Researcher: The target is a DUF3168 domain-containing protein from Paenibacillaceae, and the site spans two helices, a strand and a loop. The binder is a nanobody, numbered sequentially.

Target: MNKVISLRIALRTLLGAVHSRVFYEIAPEDAEYPLGSFLLSNSYDDGTMENFVLEVDGWDSPEDGDTTALETLMDAFDKAIHKQVIRTNGMAFIIYRENRLPLDDPDKRLRGRRIIYQVRTFGGG

Starting nanobody: DVQLQESGGGLVQAGGSLRLSCAASGSLSSMNIVGWWRQAPGKEREFVARIYDDGDTGLADSVKGRFTISIDSAENTLALQMNRLKPEDTAVYYCFAFRGELYWGQGTQVTVSS

Structure prediction before any mutation:
Amino acid sequence: MNKVISLRIALRTLLGAVHSRVFYEIAPEDAEYPLGSFLLSNSYDDGTMENFVLEVDGWDSPEDGDTTALETLMDAFDKAIHKQVIRTNGMAFIIYRENRLPLDDPDKRLRGRRIIYQVRTFGGG
Amino acid sequence: DVQLQESGGGLVQAGGSLRLSCAASGSLSSMNIVGWWRQAPGKEREFVARIYDDGDTGLADSVKGRFTISIDSAENTLALQMNRLKPEDTAVYYCFAFRGELYWGQGTQVTVSS
């Protein structure tokens, strides 16, 4: 199995155990809030190992504008993967949080949050 | 390296109950997360229930109030008690465990007839 695909499967498993509505890249248009999504992309190859950027997003549409549920969800995602070591395909992937930021949307009722992680890889061929 | 084996699946009428069991070759209490996922025909695997190593439990919204997850430390088994089963619960149920590596069982079929 491709190392990126196996890492995505592990990440979906860990994040999906936090919250039932977690999607890779894009949530379905009719998905209920709150929801999460994640995207794994290459940031660079340093000549020895391919490293990745992982973006974990949360979205909510609270009627009263209260972001407590969203912030709690993001903290739970972070607990599940920050400083985590995932071993698959003879490789180890070490995940560290880099920063957190709000996300904008033209629909002002939506509240979005992103956590950005650096994923360093070790081992493998 | 941990081996996981599910049992207890089968055919049951709607409204009925089943108890799934997952036997493990390594200590379940030493895992960071243990739990259950399921996969219905033509769908992706979906989360059902899990237990963290600190005892925190969680269930998918679709099964809350009907399913219960537990660990039997003496038998080293993970259980999923499924009550008031519905046809939409029909799926292959997979035991999973994680501690650095992700371990999956082979799955057990649950079929709920109307």

Modeller: Every structure and change in binding here is predicted, not measured. The nanobody's framework and CDR3 cover the target's helix around T13, CDR2 reaches target A17 and K79, and CDR3 also meets the strand at Q84 to R87.

Researcher: Binder R50, in CDR2, rests on target A17 and hydrogen-bonds to its backbone. F98, in CDR3, packs against target L14, Q84 and I86. Is binding better or worse with R50->W and F98->L?

Modeller: Far worse, as predicted, with no reliable pose. Tryptophan may miss that hydrogen bond, and leucine may underfill the hydrophobic patch.

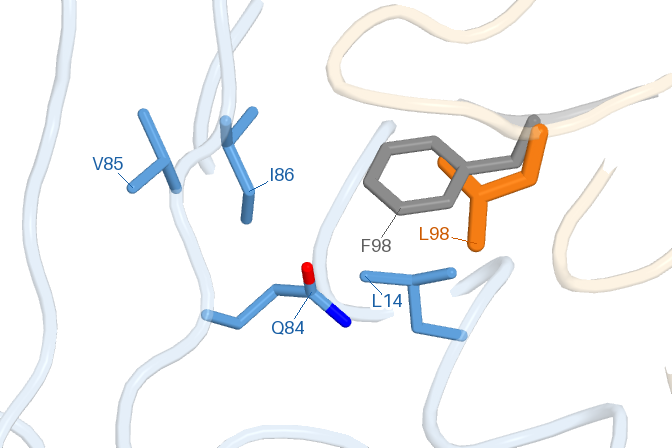
F98->L overlaid on the earlier pose near target L14, Q84 and I86, with old side chain gray, new orange and target blue. Here and below, any dashes link polar atoms that lie close in one sampled model; only those that persist from model to model count as bonds in the text.

Researcher: CDR2's Y52 grazes target A17, V18 and A80. In CDR3, G100 bonds backbone to backbone with target R87, and E101 packs against it. Do Y52->D, G100->F and E101->A weaken binding?

Modeller: Yes, in the prediction. F100 keeps the bond and adds packing on target V85 and R87, but A101 hardly reaches R87 and D52 has no lasting contact. Those losses may outweigh the gain.

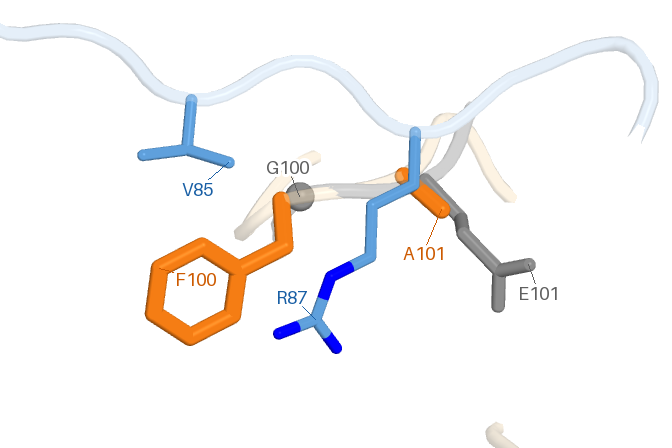
G100->F and E101->A beside target V85 and R87.

Researcher: CDR1's I33 brushes target L14. After I33->A, with R50->F and Y52->V by target A17, does the nanobody bind more or less avidly?

Modeller: Much less, the modelling suggests, and its placement is uncertain. Phenylalanine cannot donate R50's hydrogen bond, though the two smaller side chains could also matter.

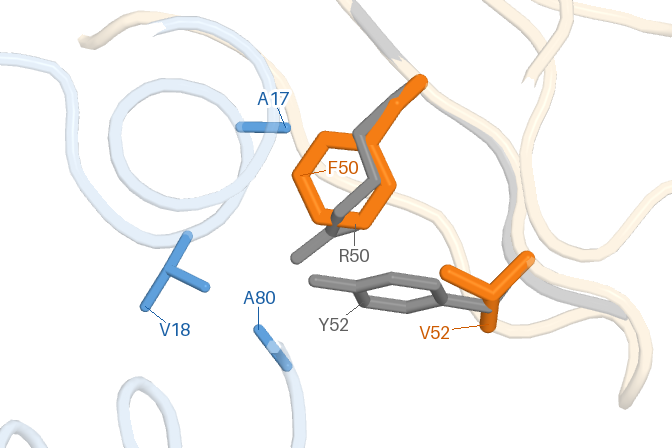
R50->F and Y52->V overlaid on the earlier pose near target A17, V18 and A80.

Researcher: Do G100->N and E101->V, both at target R87, leave binding better or worse?

Modeller: Better, by prediction, making this the best design so far. N100 keeps the backbone bond, and both new side chains pack on R87. The extra packing may help, and an acid at 101 appears unnecessary.

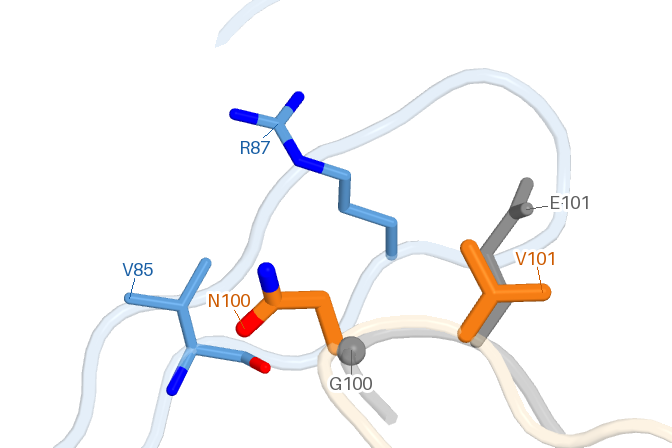
G100->N and E101->V beside target V85 and R87.

Researcher: I33 now skims target L14 and A17, and R50 still bonds to A17. Do I33->M and R50->Y weaken binding?

Modeller: Yes, a large loss is predicted, with no dependable pose. Tyrosine can donate a hydrogen bond, but its rigid ring may position it poorly.

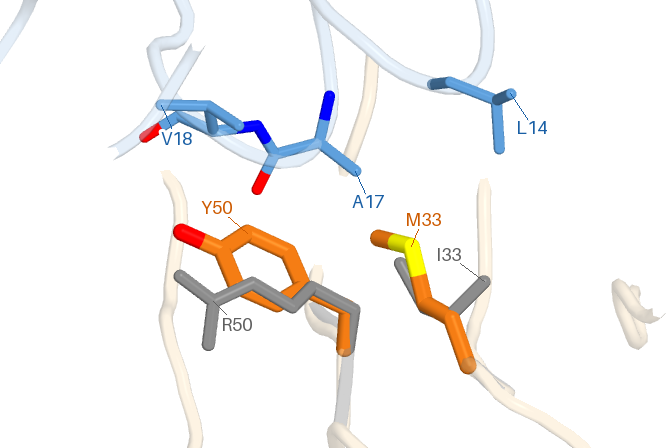
I33->M and R50->Y overlaid on the earlier pose near target L14, A17 and V18.

Researcher: With R50->V at target A17 and Y52->I, where tyrosine grazes target V18 and A80, is binding more or less avid?

Modeller: Far less, computationally, and the pose is unresolved. These branched side chains probably lack the reach of the originals, and neither can hydrogen-bond.

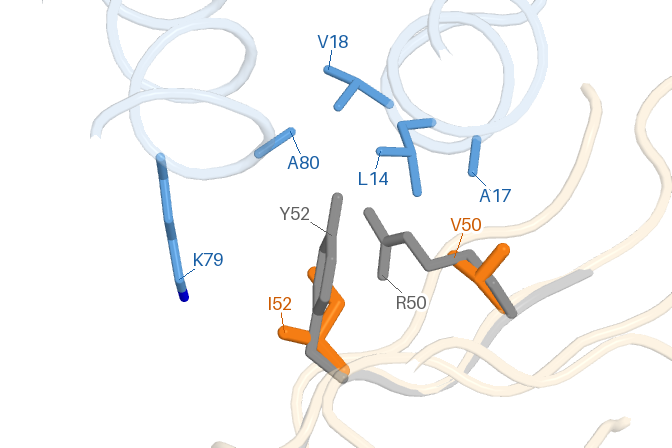
R50->V and Y52->I overlaid on the earlier pose near target A17, V18 and A80.

Researcher: CDR3's L102 lies against target T13, F98 against L14 and I86, and R50 against A17. Are R50->K, F98->W and L102->T better or worse?

Modeller: Much worse in the model, which cannot place this variant. Lysine keeps the charge without arginine's flat hydrogen-bonding group, tryptophan may crowd the patch, and threonine offers less hydrophobic surface.

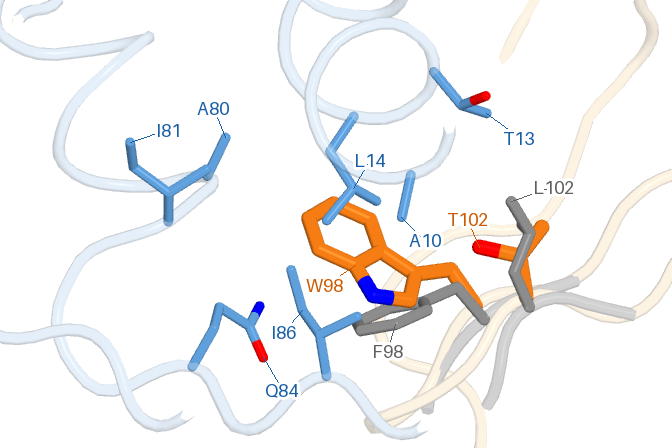
F98->W and L102->T overlaid on the earlier pose near target T13, L14 and I86.

Researcher: At those same CDR3 contacts, do F98->K and L102->F weaken binding?

Modeller: Yes, sharply, with no trustworthy pose predicted. A charge between target L14 and I86 is probably costly, and F102 may be too bulky.

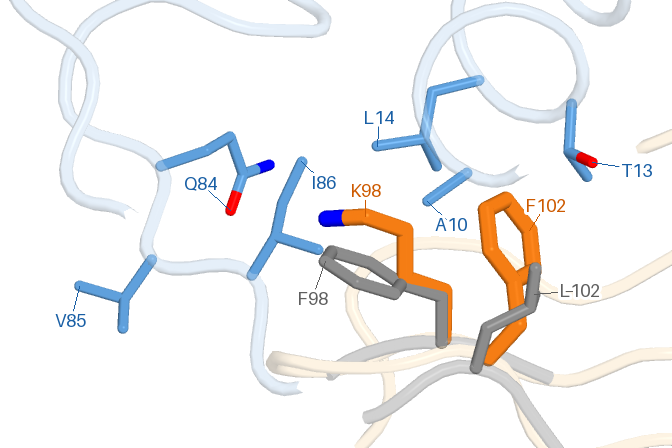
F98->K and L102->F overlaid on the earlier pose near target T13, L14 and I86.

Researcher: CDR1's V34 has no lasting target contact, while N100 bonds to and packs on target R87. Is binding more or less avid after V34->P and N100->G?

Modeller: Much less is expected, and no clear pose emerges. The starting design accommodates G100, so suspicion falls on proline distorting the nanobody's backbone.

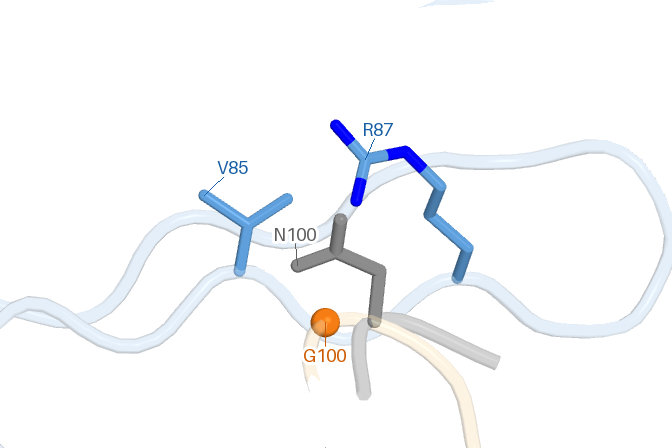
N100->G beside target V85 and R87.

Researcher: Y52->F removes a hydroxyl near target V18 and A80, and F98->Y adds one by target L14 and I86. Better or worse?

Modeller: Far worse, as computed, without a settled pose. Burying a hydroxyl against hydrophobic side chains could explain it, though neither mutation is isolated.

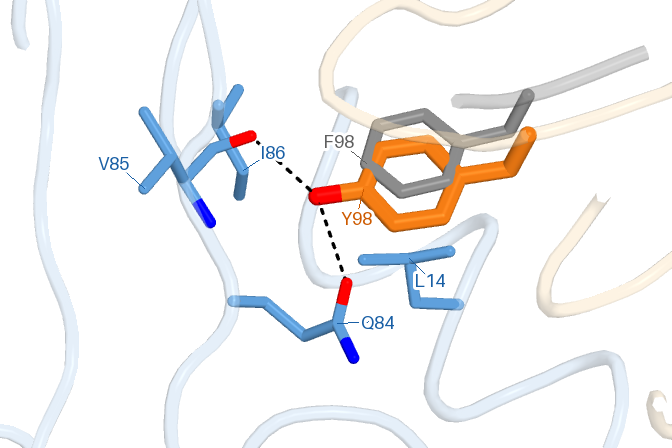
F98->Y near target L14, Q84 and I86.

Researcher: CDR1's N32 just reaches target Q84, and V101 packs on target R87. Do N32->Q and V101->Y weaken binding?

Modeller: No, they are predicted to strengthen it, and both carry forward. The longer Q32 hydrogen-bonds to Q84, while Y101 lies against R87, a suitable partner for an aromatic ring. Either could contribute.

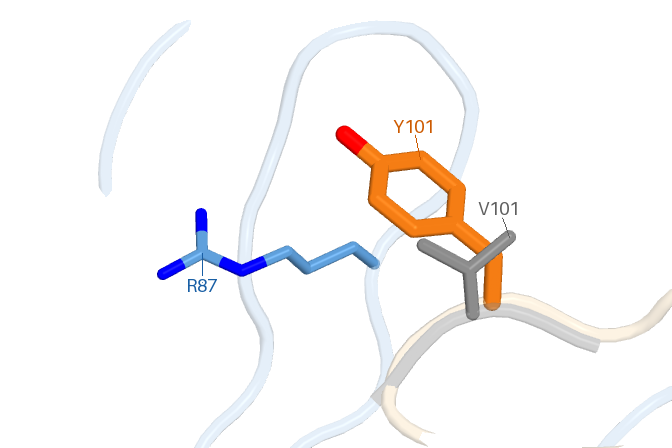
V101->Y beside target R87.

Researcher: After Y52->F, near target V18 and A80, and N100->A, at target R87, is binding more or less avid?

Modeller: Far less, the prediction says, with the pose in doubt. Alanine could still make the backbone bond, so the known contacts don't explain so large a drop.

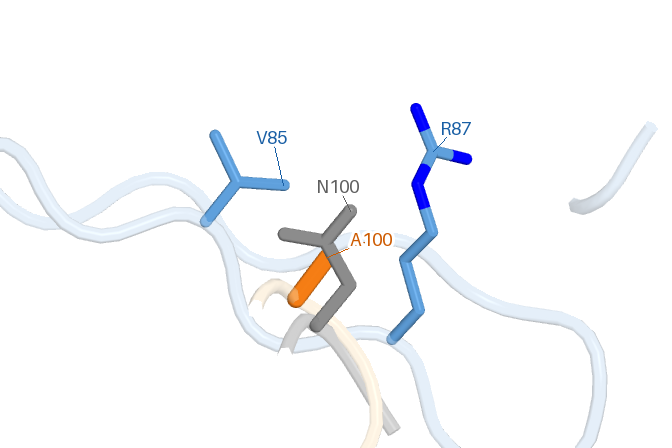
N100->A beside target V85 and R87.

Researcher: Y52->L and Y101->N replace the rings by target A80 and R87. Is that better or worse than the best design so far?

Modeller: Much worse, as modelled. N101 still packs on R87 and binder L102 gains a backbone bond to it, but L52 makes no steady contact. Binder Q32 loses its bond to Q84 and N100 its packing, suggesting that the loops shift.

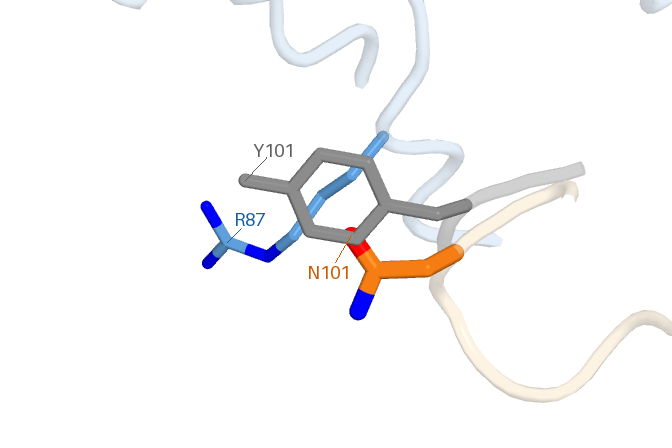
Y101->N beside target R87.

Researcher: F96, in CDR3, packs on target T13, and R50 bonds to target A17. Do R50->S and F96->H weaken binding?

Modeller: Yes, greatly, in a prediction with no credible pose. Serine is probably too short to reach A17, and histidine makes the T13 contact more polar.

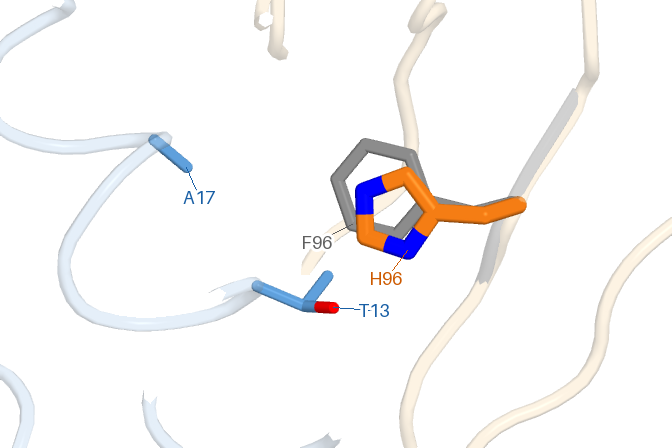
F96->H overlaid on the earlier pose near target T13 and A17.

Researcher: F98 covers target L14, Q84 and I86, and Y101 lies on target R87. More or less avid with F98->S and Y101->F?

Modeller: Much less, by prediction, and the docking is uncertain. Position 101 keeps its ring, so serine leaving the hydrophobic patch bare is the likelier cause.

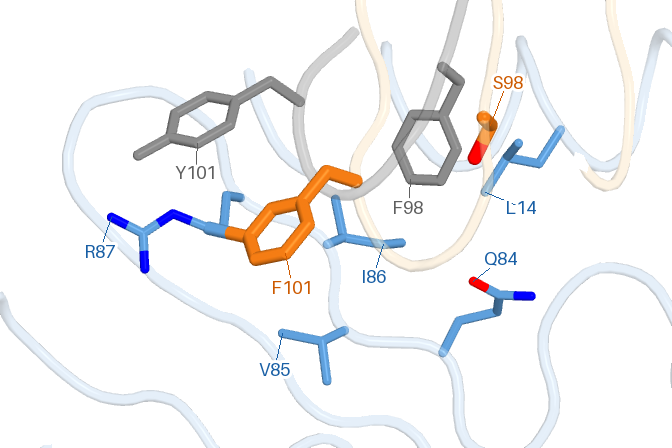
F98->S and Y101->F near target L14, I86 and R87.

Researcher: Are Y52->F, by target V18 and A80, plus N100->A and Y101->V, both on target R87, better or worse?

Modeller: Far worse, computationally. F52 packs on target K79 and A80, and the R87 contacts survive. However, framework W37 and R45 lose their contacts with target R12, and F96 leaves T13. The nanobody may sit differently on the helix, for reasons the contacts don't reveal.

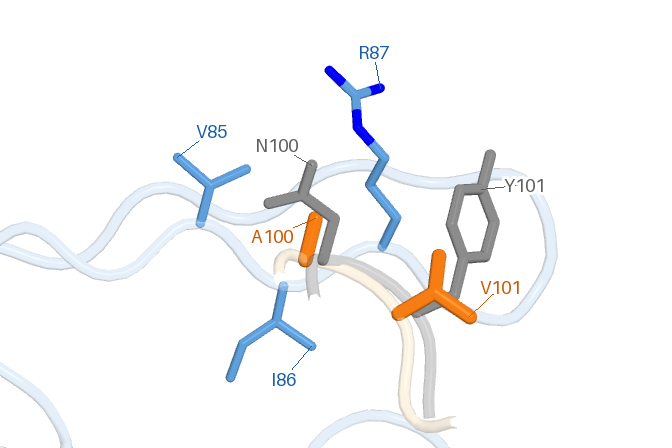
N100->A and Y101->V beside target V85, I86 and R87.

Researcher: Q32 bonds to target Q84, Y52 grazes target V18 and A80, and N100 holds target R87. Do Q32->Y, Y52->F and N100->G weaken binding?

Modeller: No, predicted binding strengthens, and all three are kept. Y32 packs on Q84 and hydrogen-bonds to target K79's backbone, F52 packs on K79 and A80, and G100 retains the backbone bond. Binder L102 gains target L14, although E44 and R45 lose their bonds to target R12. F52 and G100 also appear in losing variants, so Y32 or the combination may be responsible.

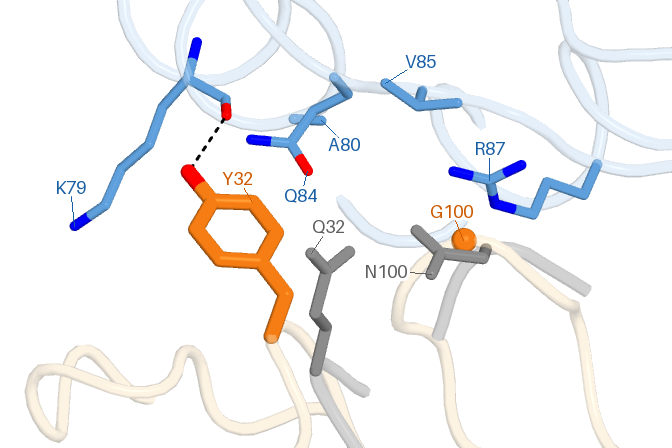
Q32->Y and N100->G near target K79, Q84 and R87.

Researcher: Which design is best overall?

Modeller: That one, with a confident interface and far better predicted binding than the start. Its net mutations are N32->Q and then Q32->Y, along with Y52->F and E101->Y.

Final nanobody: DVQLQESGGGLVQAGGSLRLSCAASGSLSSMYIVGWWRQAPGKEREFVARIFDDGDTGLADSVKGRFTISIDSAENTLALQMNRLKPEDTAVYYCFAFRGYLYWGQGTQVTVSS

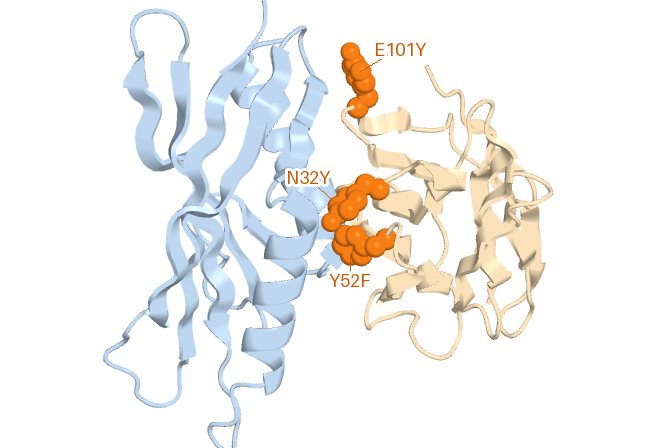
The final complex, target pale blue and binder pale orange, with side chains that differ from the start as orange spheres.

Researcher: What does this target want from a binder?

Modeller: The predictions favor hydrophobic cover for its helix from A10 to A17, supplied by binder W37, F47, L102 and W104, with F98 bridging target L14 and I86. Target R87 suits a backbone partner at binder position 100 and packing from tyrosine at 101. Around target K79, A80 and Q84, they favor the rings of binder Y32 and F52, with D54 and D56 forming salt bridges to K79.

They argue against replacing binder R50 or F98. Every such variant fares far worse, though always alongside other mutations, and R50 ends up only packing on A17, so its hydrogen bond may not be the reason. Proline at 34, alanine at 100 and non-aromatic residues at 52 also look best avoided, with the same caution about shared blame.